# Antibody Fv designs against an Allobaculum HTH domain-containing protein

A helical glutamate near the N terminus, surrounded by side chains from both antibody chains, distinguished this site on an HTH domain-containing protein from Allobaculum. All structures and outcomes were computed, and none was tested experimentally.

Target: MNRNRFSEEQMTALAANPYTKAVFPTTIKFTDEFKAEFLRLYNQGCFPREIFVKLGYDPKIIGESRMSNTAYLISQSRKRHVIKEMKWPDWKAKSGHCAKSSIR

Starting Fv: VH: EVQLVESGGGLVQPGGSLRLSCAASGFPVYNVYIHWVRQAPGKGLEWVASIYRGLSGTSYADSVKGRFTISADTSKNTAYLQMNSLRAEDTAVYYCAREVSYYVSDYTLIRMLLYWGQGTLVTVSS VL: DIQMTQSPSSLSASVGDRVTITCRASQSIYSSLAWYQQKPGKAPKLLIYSASILQSGVPSRFSGSRSGTDFTLTISSLQPEDFATYYCQQGYGDTPITFGQGTKVEIK

A model of the two together, with the target as the first chain:
């Protein structure tokens, strides 16, 4: 098994998350809904690892390198993306304030 | 937790109509493939229809094309199967199921029905 | 459409027996094959995906294998809770999902 490859068991777990758009042996693609919610939490001061956990991902499966790279790419792309107003069923807890960086 | 709950089954006369519901919890229905699979009494499983991201993502088995319509209401997180012009051979337990899928290569997709509801019985009889 | 020919349609076996069920695809589907167990009055339950990978929580006495377009589900030592009907399912590409006709495993 390649160091940076997902096992098929890992790919099944990733694919079961509705924020996942597609899973390949070396790559995970996220939905626009994931990217929007990720950015919202990131701008509130949540660390990338916390955001992945809040959105239902196991950091050990994703890996620290992918989590950091995802945060970088999403934060860079916010200048070029129009966040579409789309009704999205909120199947997770509504308030996403990060304890480390939020007023409490 | 992921759950699917079917409802709307019952007794209906040939030529009649019925609408089945698949209420989902633990995930948004819009971003996954939802399937209807039916099973006539004492018989095997038969795929009926699927939906992904609205009407442009619908598919139907030949046996139901033109009679059945699959849809989803994201505000209720529910998929529907509208069944018209029902026939005796449509008598079955109808399951909704959620697909999980991933690629093992650029050209090879693994697709499985990981989550199933409990089923709802449709009886088409005079 | 891709046809899945499943055999046998039924079998009788005793607790402890080794049971083998086969499916043949009408064309190459690579490893895009799943196996399901169904007990009376219940929905199907996924056992195996990608031809040979055990779903989480499924006992290790279940195994799957592939040789070309022939797929096999094996139960190495049949248990009382394994009396059920088994289905294979292909999910190749964007083709319509199709199932084998099922194999009923009954107590001898």

Heavy- and light-chain residues carry the prefixes H: and L:, target residues have none, and numbering is sequential along each chain. Each design was made from, and compared with, the best so far, termed the parent sequence.

## The Glu8 helix and neighboring loops

The first design, H:Val104Asn/L:Ser50Leu, replaced a valine packed against Glu8 and a serine hydrogen-bonded to it. Predicted affinity decreased sharply, and the model could not place the Fv reliably. Lost packing, the lost hydroxyl or both may have been responsible.

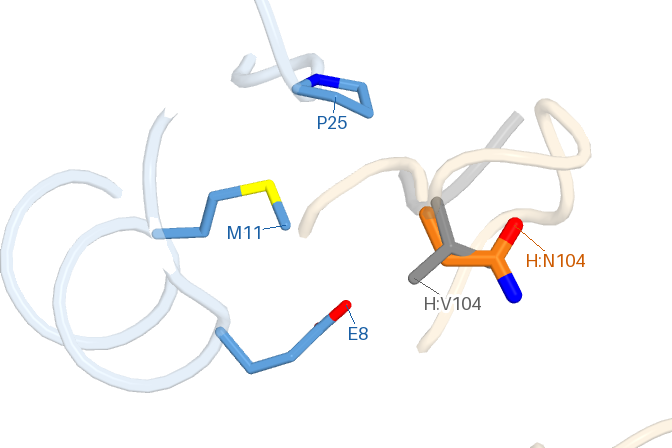
H:Val104Asn near Glu8, Met11 and Pro25, with the old side chain gray, the new one orange and target residues blue. Dashes in these pictures mark polar contacts in a single prediction; the text goes by what most predictions agree on, which may be fewer bonds.

H:Tyr33Asn changed a CDR-H1 residue that had no consistent target contact. It was a better predicted binder and became the parent sequence. The asparagine also stayed clear of the target, but H:Arg53 gained a hydrogen bond to the Lys21 backbone, suggesting an indirect effect on neighboring loops.

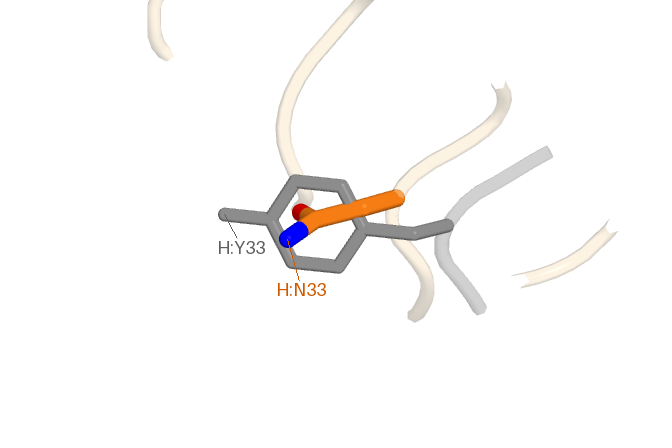
H:Tyr33Asn, with no target residue near enough to draw.

In CDR-H3, H:Ser101Arg replaced a serine that grazed Ala15. The predicted loss was large, with no dependable binding mode. The position may have had little room for a bigger side chain.

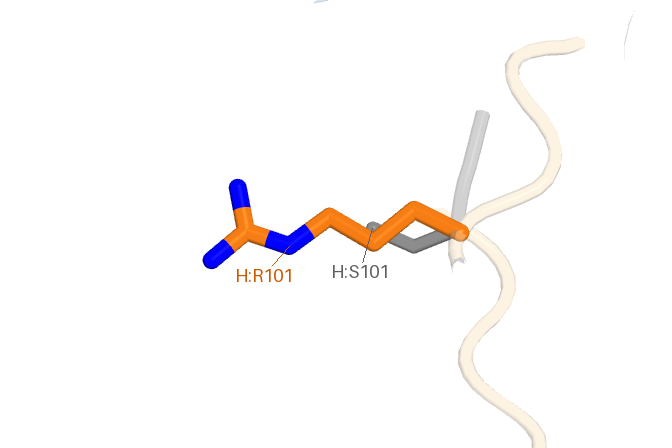
H:Ser101Arg laid onto the parent's pose, with no target residue in drawing range.

H:Ser105Pro/L:Tyr49Asn altered a CDR-H3 serine that brushed Pro25 and a framework tyrosine that packed and hydrogen-bonded with Thr12. The calculation strongly disfavored the pair and left the complex uncertain. Proline could have distorted the loop, while asparagine may have been too short to reach Thr12.

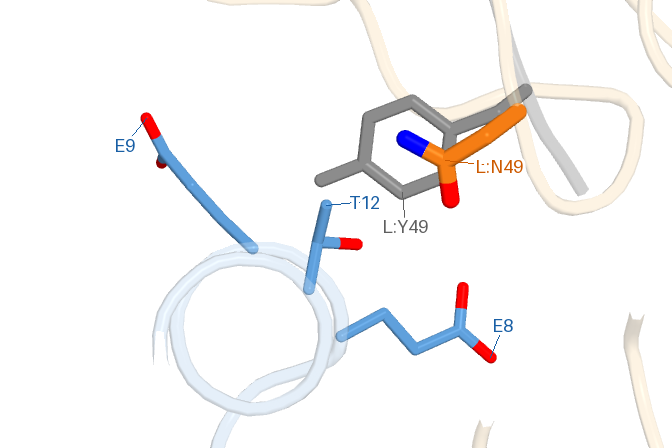
L:Tyr49Asn beside Glu8, Glu9 and Thr12.

## Around Pro18, Ala15 and Thr12

H:Gly26Ile/H:Met112Ala replaced a CDR-H1 glycine marginally in contact with Pro18, Asp90 and Trp91, and a CDR-H3 methionine resting on Thr12. This was a much poorer predicted binder. The isoleucine packed against Trp91, the alanine lost hold of Thr12, and the Fv shifted. Removing the methionine's bulk may have mattered, although neither replacement was tried alone.

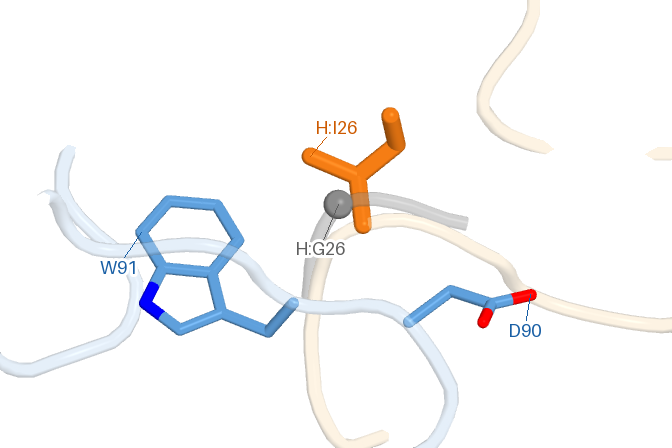
H:Gly26Ile near Asp90 and Trp91.

Next came H:Pro28Ala/H:Val100Phe, at a proline lying against Trp88 and Trp91 and a valine covering Ala15 and Ala16. Predicted affinity fell steeply, and no reliable arrangement emerged. Phenylalanine may have crowded the helix, or alanine may have loosened CDR-H1.

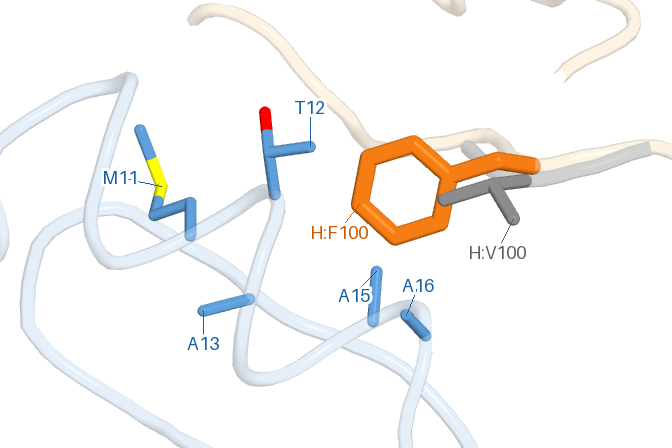
H:Val100Phe laid onto the parent's pose, near Met11, Thr12, Ala15 and Ala16.

H:Phe27Tyr/L:Tyr30Ser changed a ring packed against Pro18 and a CDR-L1 tyrosine without lasting target contact. The result was a predicted gain, and both replacements were carried forward. H:Tyr27 still met Pro18, L:Ser30 stayed off the target, and H:Arg53 lost its bond to Lys21. These contacts did not explain the improvement.

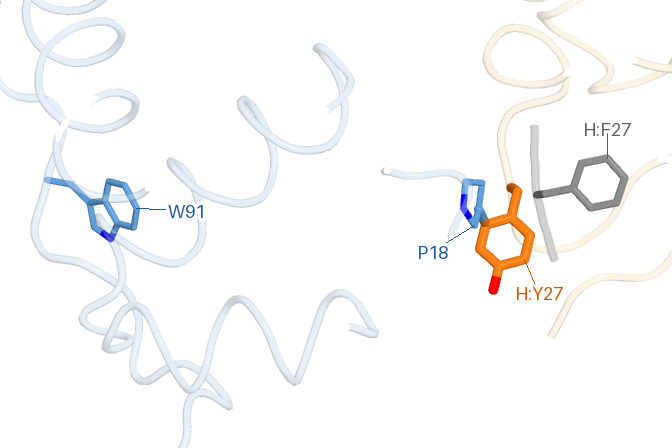
H:Phe27Tyr beside Pro18 and Trp91.

## CDR-H3 and the edges of the site

H:Ser101Arg/H:Val104Ile altered the serine beside Ala15 and the valine against Glu8. The combination was predicted to be severely damaging, and its placement was unresolved. Arginine alone had behaved similarly, so little could be inferred about isoleucine.

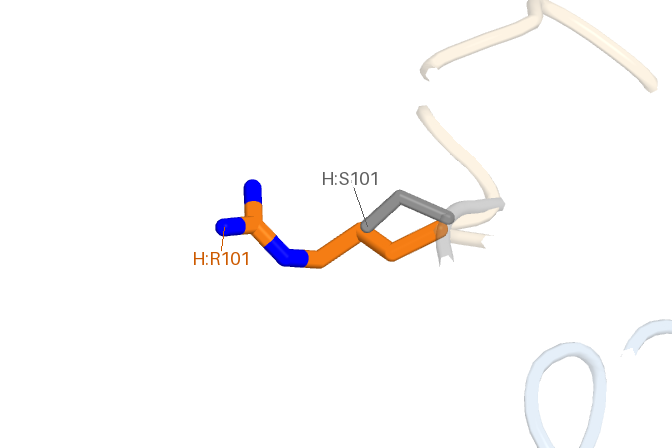
H:Ser101Arg laid onto the parent's pose, with no target residue close enough to show.

H:Tyr103Lys replaced a residue whose backbone hydrogen-bonded to that of Val23 and whose ring lay against Phe24. Predicted affinity decreased. Lysine kept both interactions, and H:Met112 gained packing against Thr12, but a flexible aliphatic chain probably matched Phe24 less well than an aromatic ring.

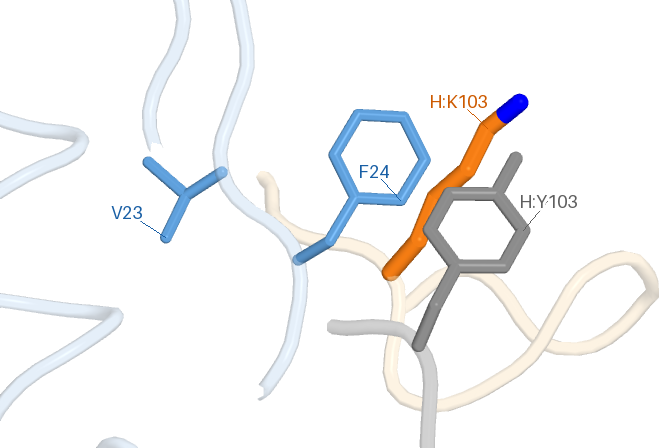
H:Tyr103Lys beside Val23 and Phe24.

H:Tyr30Trp enlarged a CDR-H1 residue that only skimmed Glu33. It was predicted to be tolerated, without benefit, and was not retained. Tryptophan hydrogen-bonded to Glu33 and packed against Met86, so added contacts did not guarantee a predicted gain.

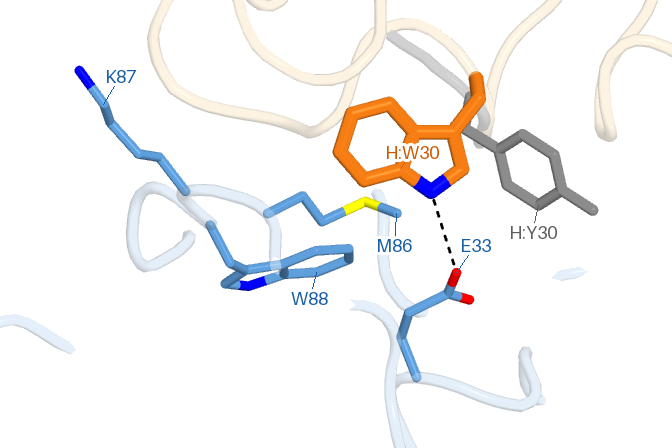
H:Tyr30Trp near Glu33, Met86, Lys87 and Trp88, with the old binder laid onto the new pose.

In CDR-L2, L:Ile53Ser shortened a side chain packed against Glu8 and Glu9. The design was a poorer predicted binder. Serine made only glancing contact with Glu8, suggesting that the isoleucine had usefully covered the aliphatic stems of these glutamates.

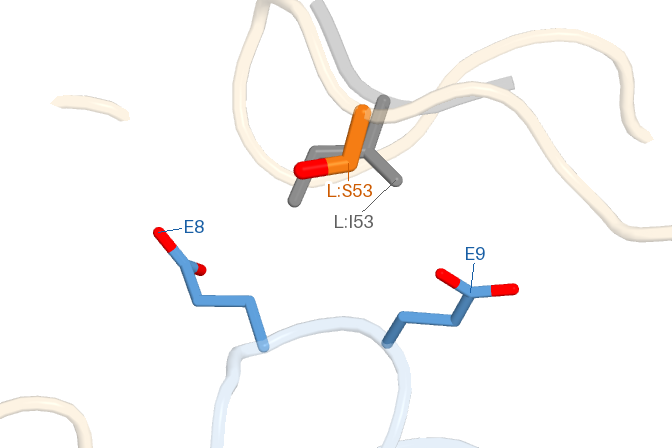
L:Ile53Ser beside Glu8 and Glu9.

H:Tyr102Asn/H:Leu114Glu replaced a tyrosine that hydrogen-bonded to Glu8 and packed against Glu8, Met11 and Thr12, along with a leucine that had no stable target contact. A large predicted loss followed, with no trustworthy complex. Asparagine probably could not span the same surface, though the added charge may also have disturbed CDR-H3.

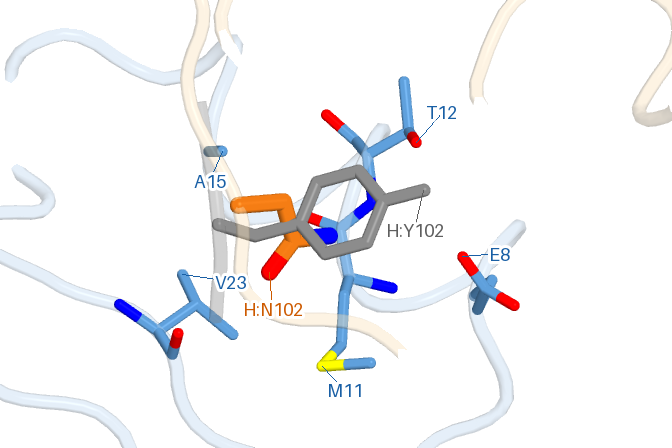
H:Tyr102Asn laid onto the parent's pose, near Glu8, Met11, Thr12, Ala15 and Val23.

H:Tyr103Leu returned to the tyrosine contacting Val23 and Phe24. It was heavily disfavored by the calculation, and the Fv's position became uncertain. Together with the lysine result, this suggested that Phe24 needed a flat ring more than general hydrophobicity.

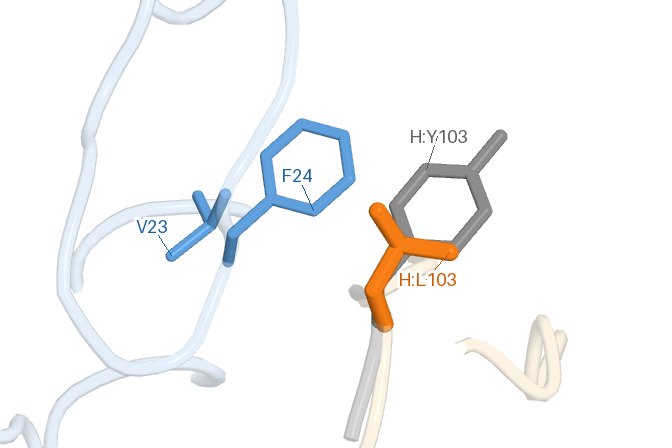
H:Tyr103Leu laid onto the parent's pose, beside Val23 and Phe24.

## CDR-H1 at Glu33, and CDR-H3 at the helix

H:Gly26Ile/H:Asn31Leu changed a glycine now without persistent target contact and an asparagine lightly touching Pro18, Thr31 and Glu33. Predicted affinity increased, and this design became the parent sequence. Leucine packed against Pro18 and Glu33, isoleucine grazed Trp91, and H:Arg53 hydrogen-bonded to the Thr20 backbone. Fuller nonpolar packing was a plausible cause, but neither replacement could be credited alone.

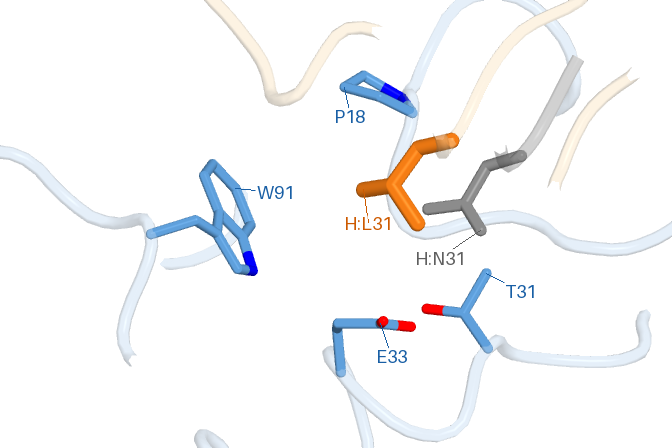
H:Asn31Leu among Pro18, Thr31, Glu33 and Trp91.

H:Val32Leu lengthened a residue at the fringe of Pro18. Predicted affinity was essentially unchanged, and the parent sequence was kept. Leucine remained just as peripheral, which probably limited its effect, although H:Tyr30 gained packing against Met86.

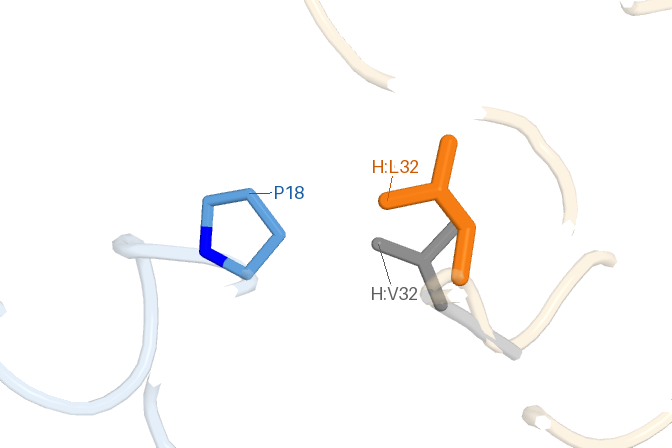
H:Val32Leu near Pro18, with the old binder laid onto the new pose.

H:Tyr30Trp was then tried where the tyrosine already hydrogen-bonded to Glu33. The calculation was again indifferent, and tyrosine stayed. Tryptophan preserved the bond, suggesting that either aromatic donor sufficed.

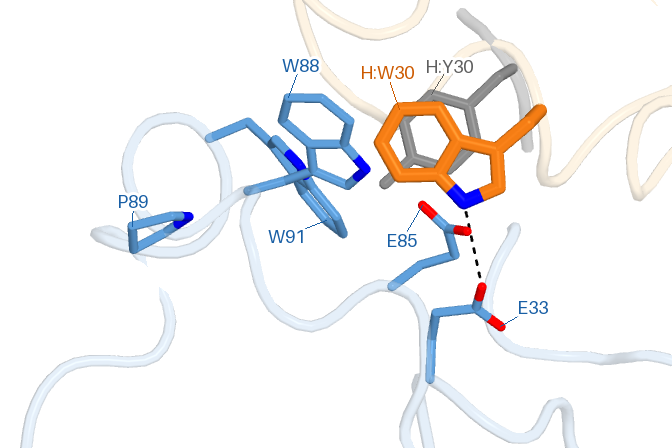
H:Tyr30Trp near Glu33, Trp88, Pro89 and Trp91.

H:Leu31Val/H:Ser101Thr introduced β-branched residues in place of the leucine against Pro18 and Glu33 and the serine near Ala15. The pair was predicted to be highly damaging. Valine packed against Trp88 instead, threonine still only brushed Ala15, and H:Arg53 lost its bond to Thr20. The shorter reach of valine or the extra bulk of threonine could have been the cause.

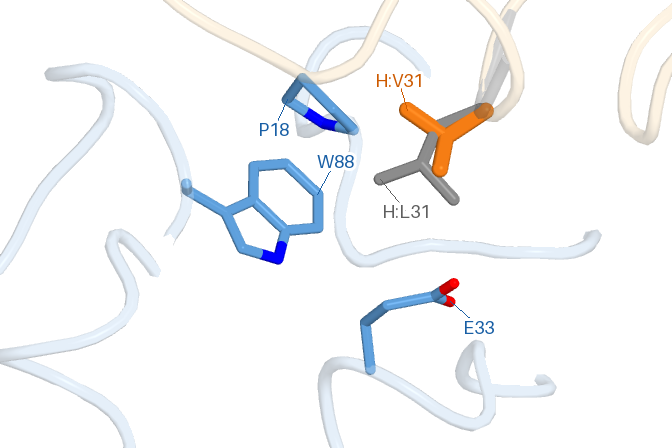
H:Leu31Val near Pro18, Glu33 and Trp88, with the old binder laid onto the new pose.

H:Tyr102Phe/L:Ser50Arg removed the hydroxyls that hydrogen-bonded to Glu8, the tyrosine having also packed against Glu8, Met11 and Thr12. Predicted affinity dropped substantially. Arginine packed and formed a salt bridge with Glu8, while phenylalanine lay against Met11, Thr12 and Val23. Packing was lost between H:Val104 and Glu8, L:Tyr49 and Thr12, and L:Ile53 and Glu9. The new charge pair apparently could not make up for this disruption.

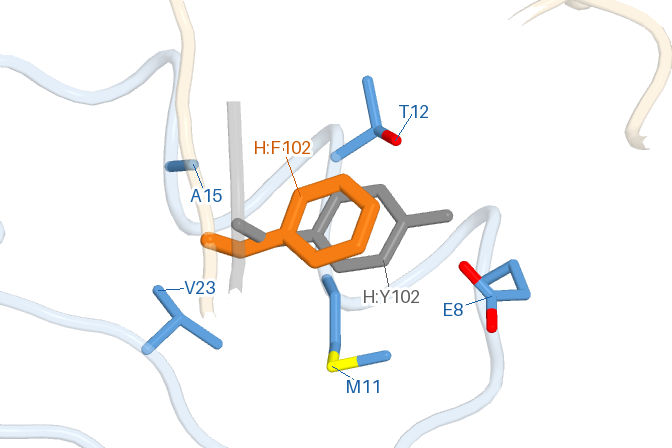
H:Tyr102Phe among Glu8, Met11, Thr12, Ala15 and Val23.

## The interface as a whole

The best design carried H:Gly26Ile/H:Phe27Tyr/H:Asn31Leu/H:Tyr33Asn/L:Tyr30Ser. It was a far better predicted binder than the starting Fv, with a confidently modelled interface.

Final Fv: VH: EVQLVESGGGLVQPGGSLRLSCAASIYPVYLVNIHWVRQAPGKGLEWVASIYRGLSGTSYADSVKGRFTISADTSKNTAYLQMNSLRAEDTAVYYCAREVSYYVSDYTLIRMLLYWGQGTLVTVSS VL: DIQMTQSPSSLSASVGDRVTITCRASQSISSSLAWYQQKPGKAPKLLIYSASILQSGVPSRFSGSRSGTDFTLTISSLQPEDFATYYCQQGYGDTPITFGQGTKVEIK

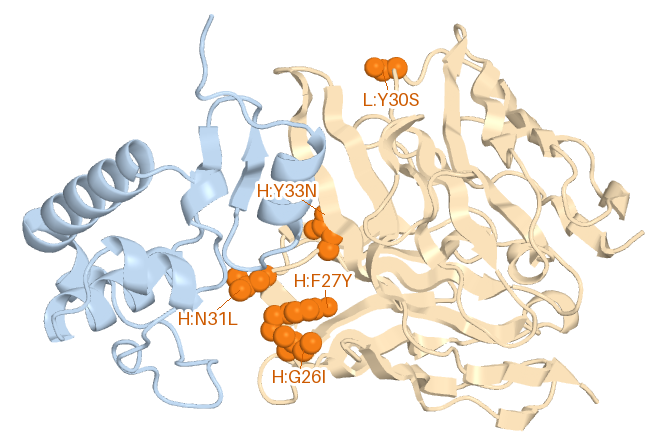
The final complex, with the target pale blue, the binder pale orange and side chains differing from the start as orange spheres.

The predictions favored keeping the contacts along the Glu8 helix: hydroxyl donors at H:Tyr102 and L:Ser50, and compact hydrophobic side chains at H:Val104 and L:Ile53. L:Tyr49 supplied a ring and hydroxyl for Thr12, H:Val100 covered Ala15 and Ala16, and H:Arg98 bonded to the Ala16 backbone. Of these, only L:Ile53 was replaced on its own, so most of the evidence came from pairs. Against Phe24, the aromatic H:Tyr103 was preferred to lysine or leucine.

CDR-H1 was more accommodating, and every predicted gain included a replacement there. The favored arrangement placed H:Tyr27 and H:Leu31 against Pro18, an aromatic donor at H:30 beside Glu33, and a small asparagine at H:33, with H:Arg53 reaching the Thr20 backbone. The predictions argued against enlarging H:Ser101, shrinking the side chains that covered the helix, or trading the hydroxyls around Glu8 for a salt bridge.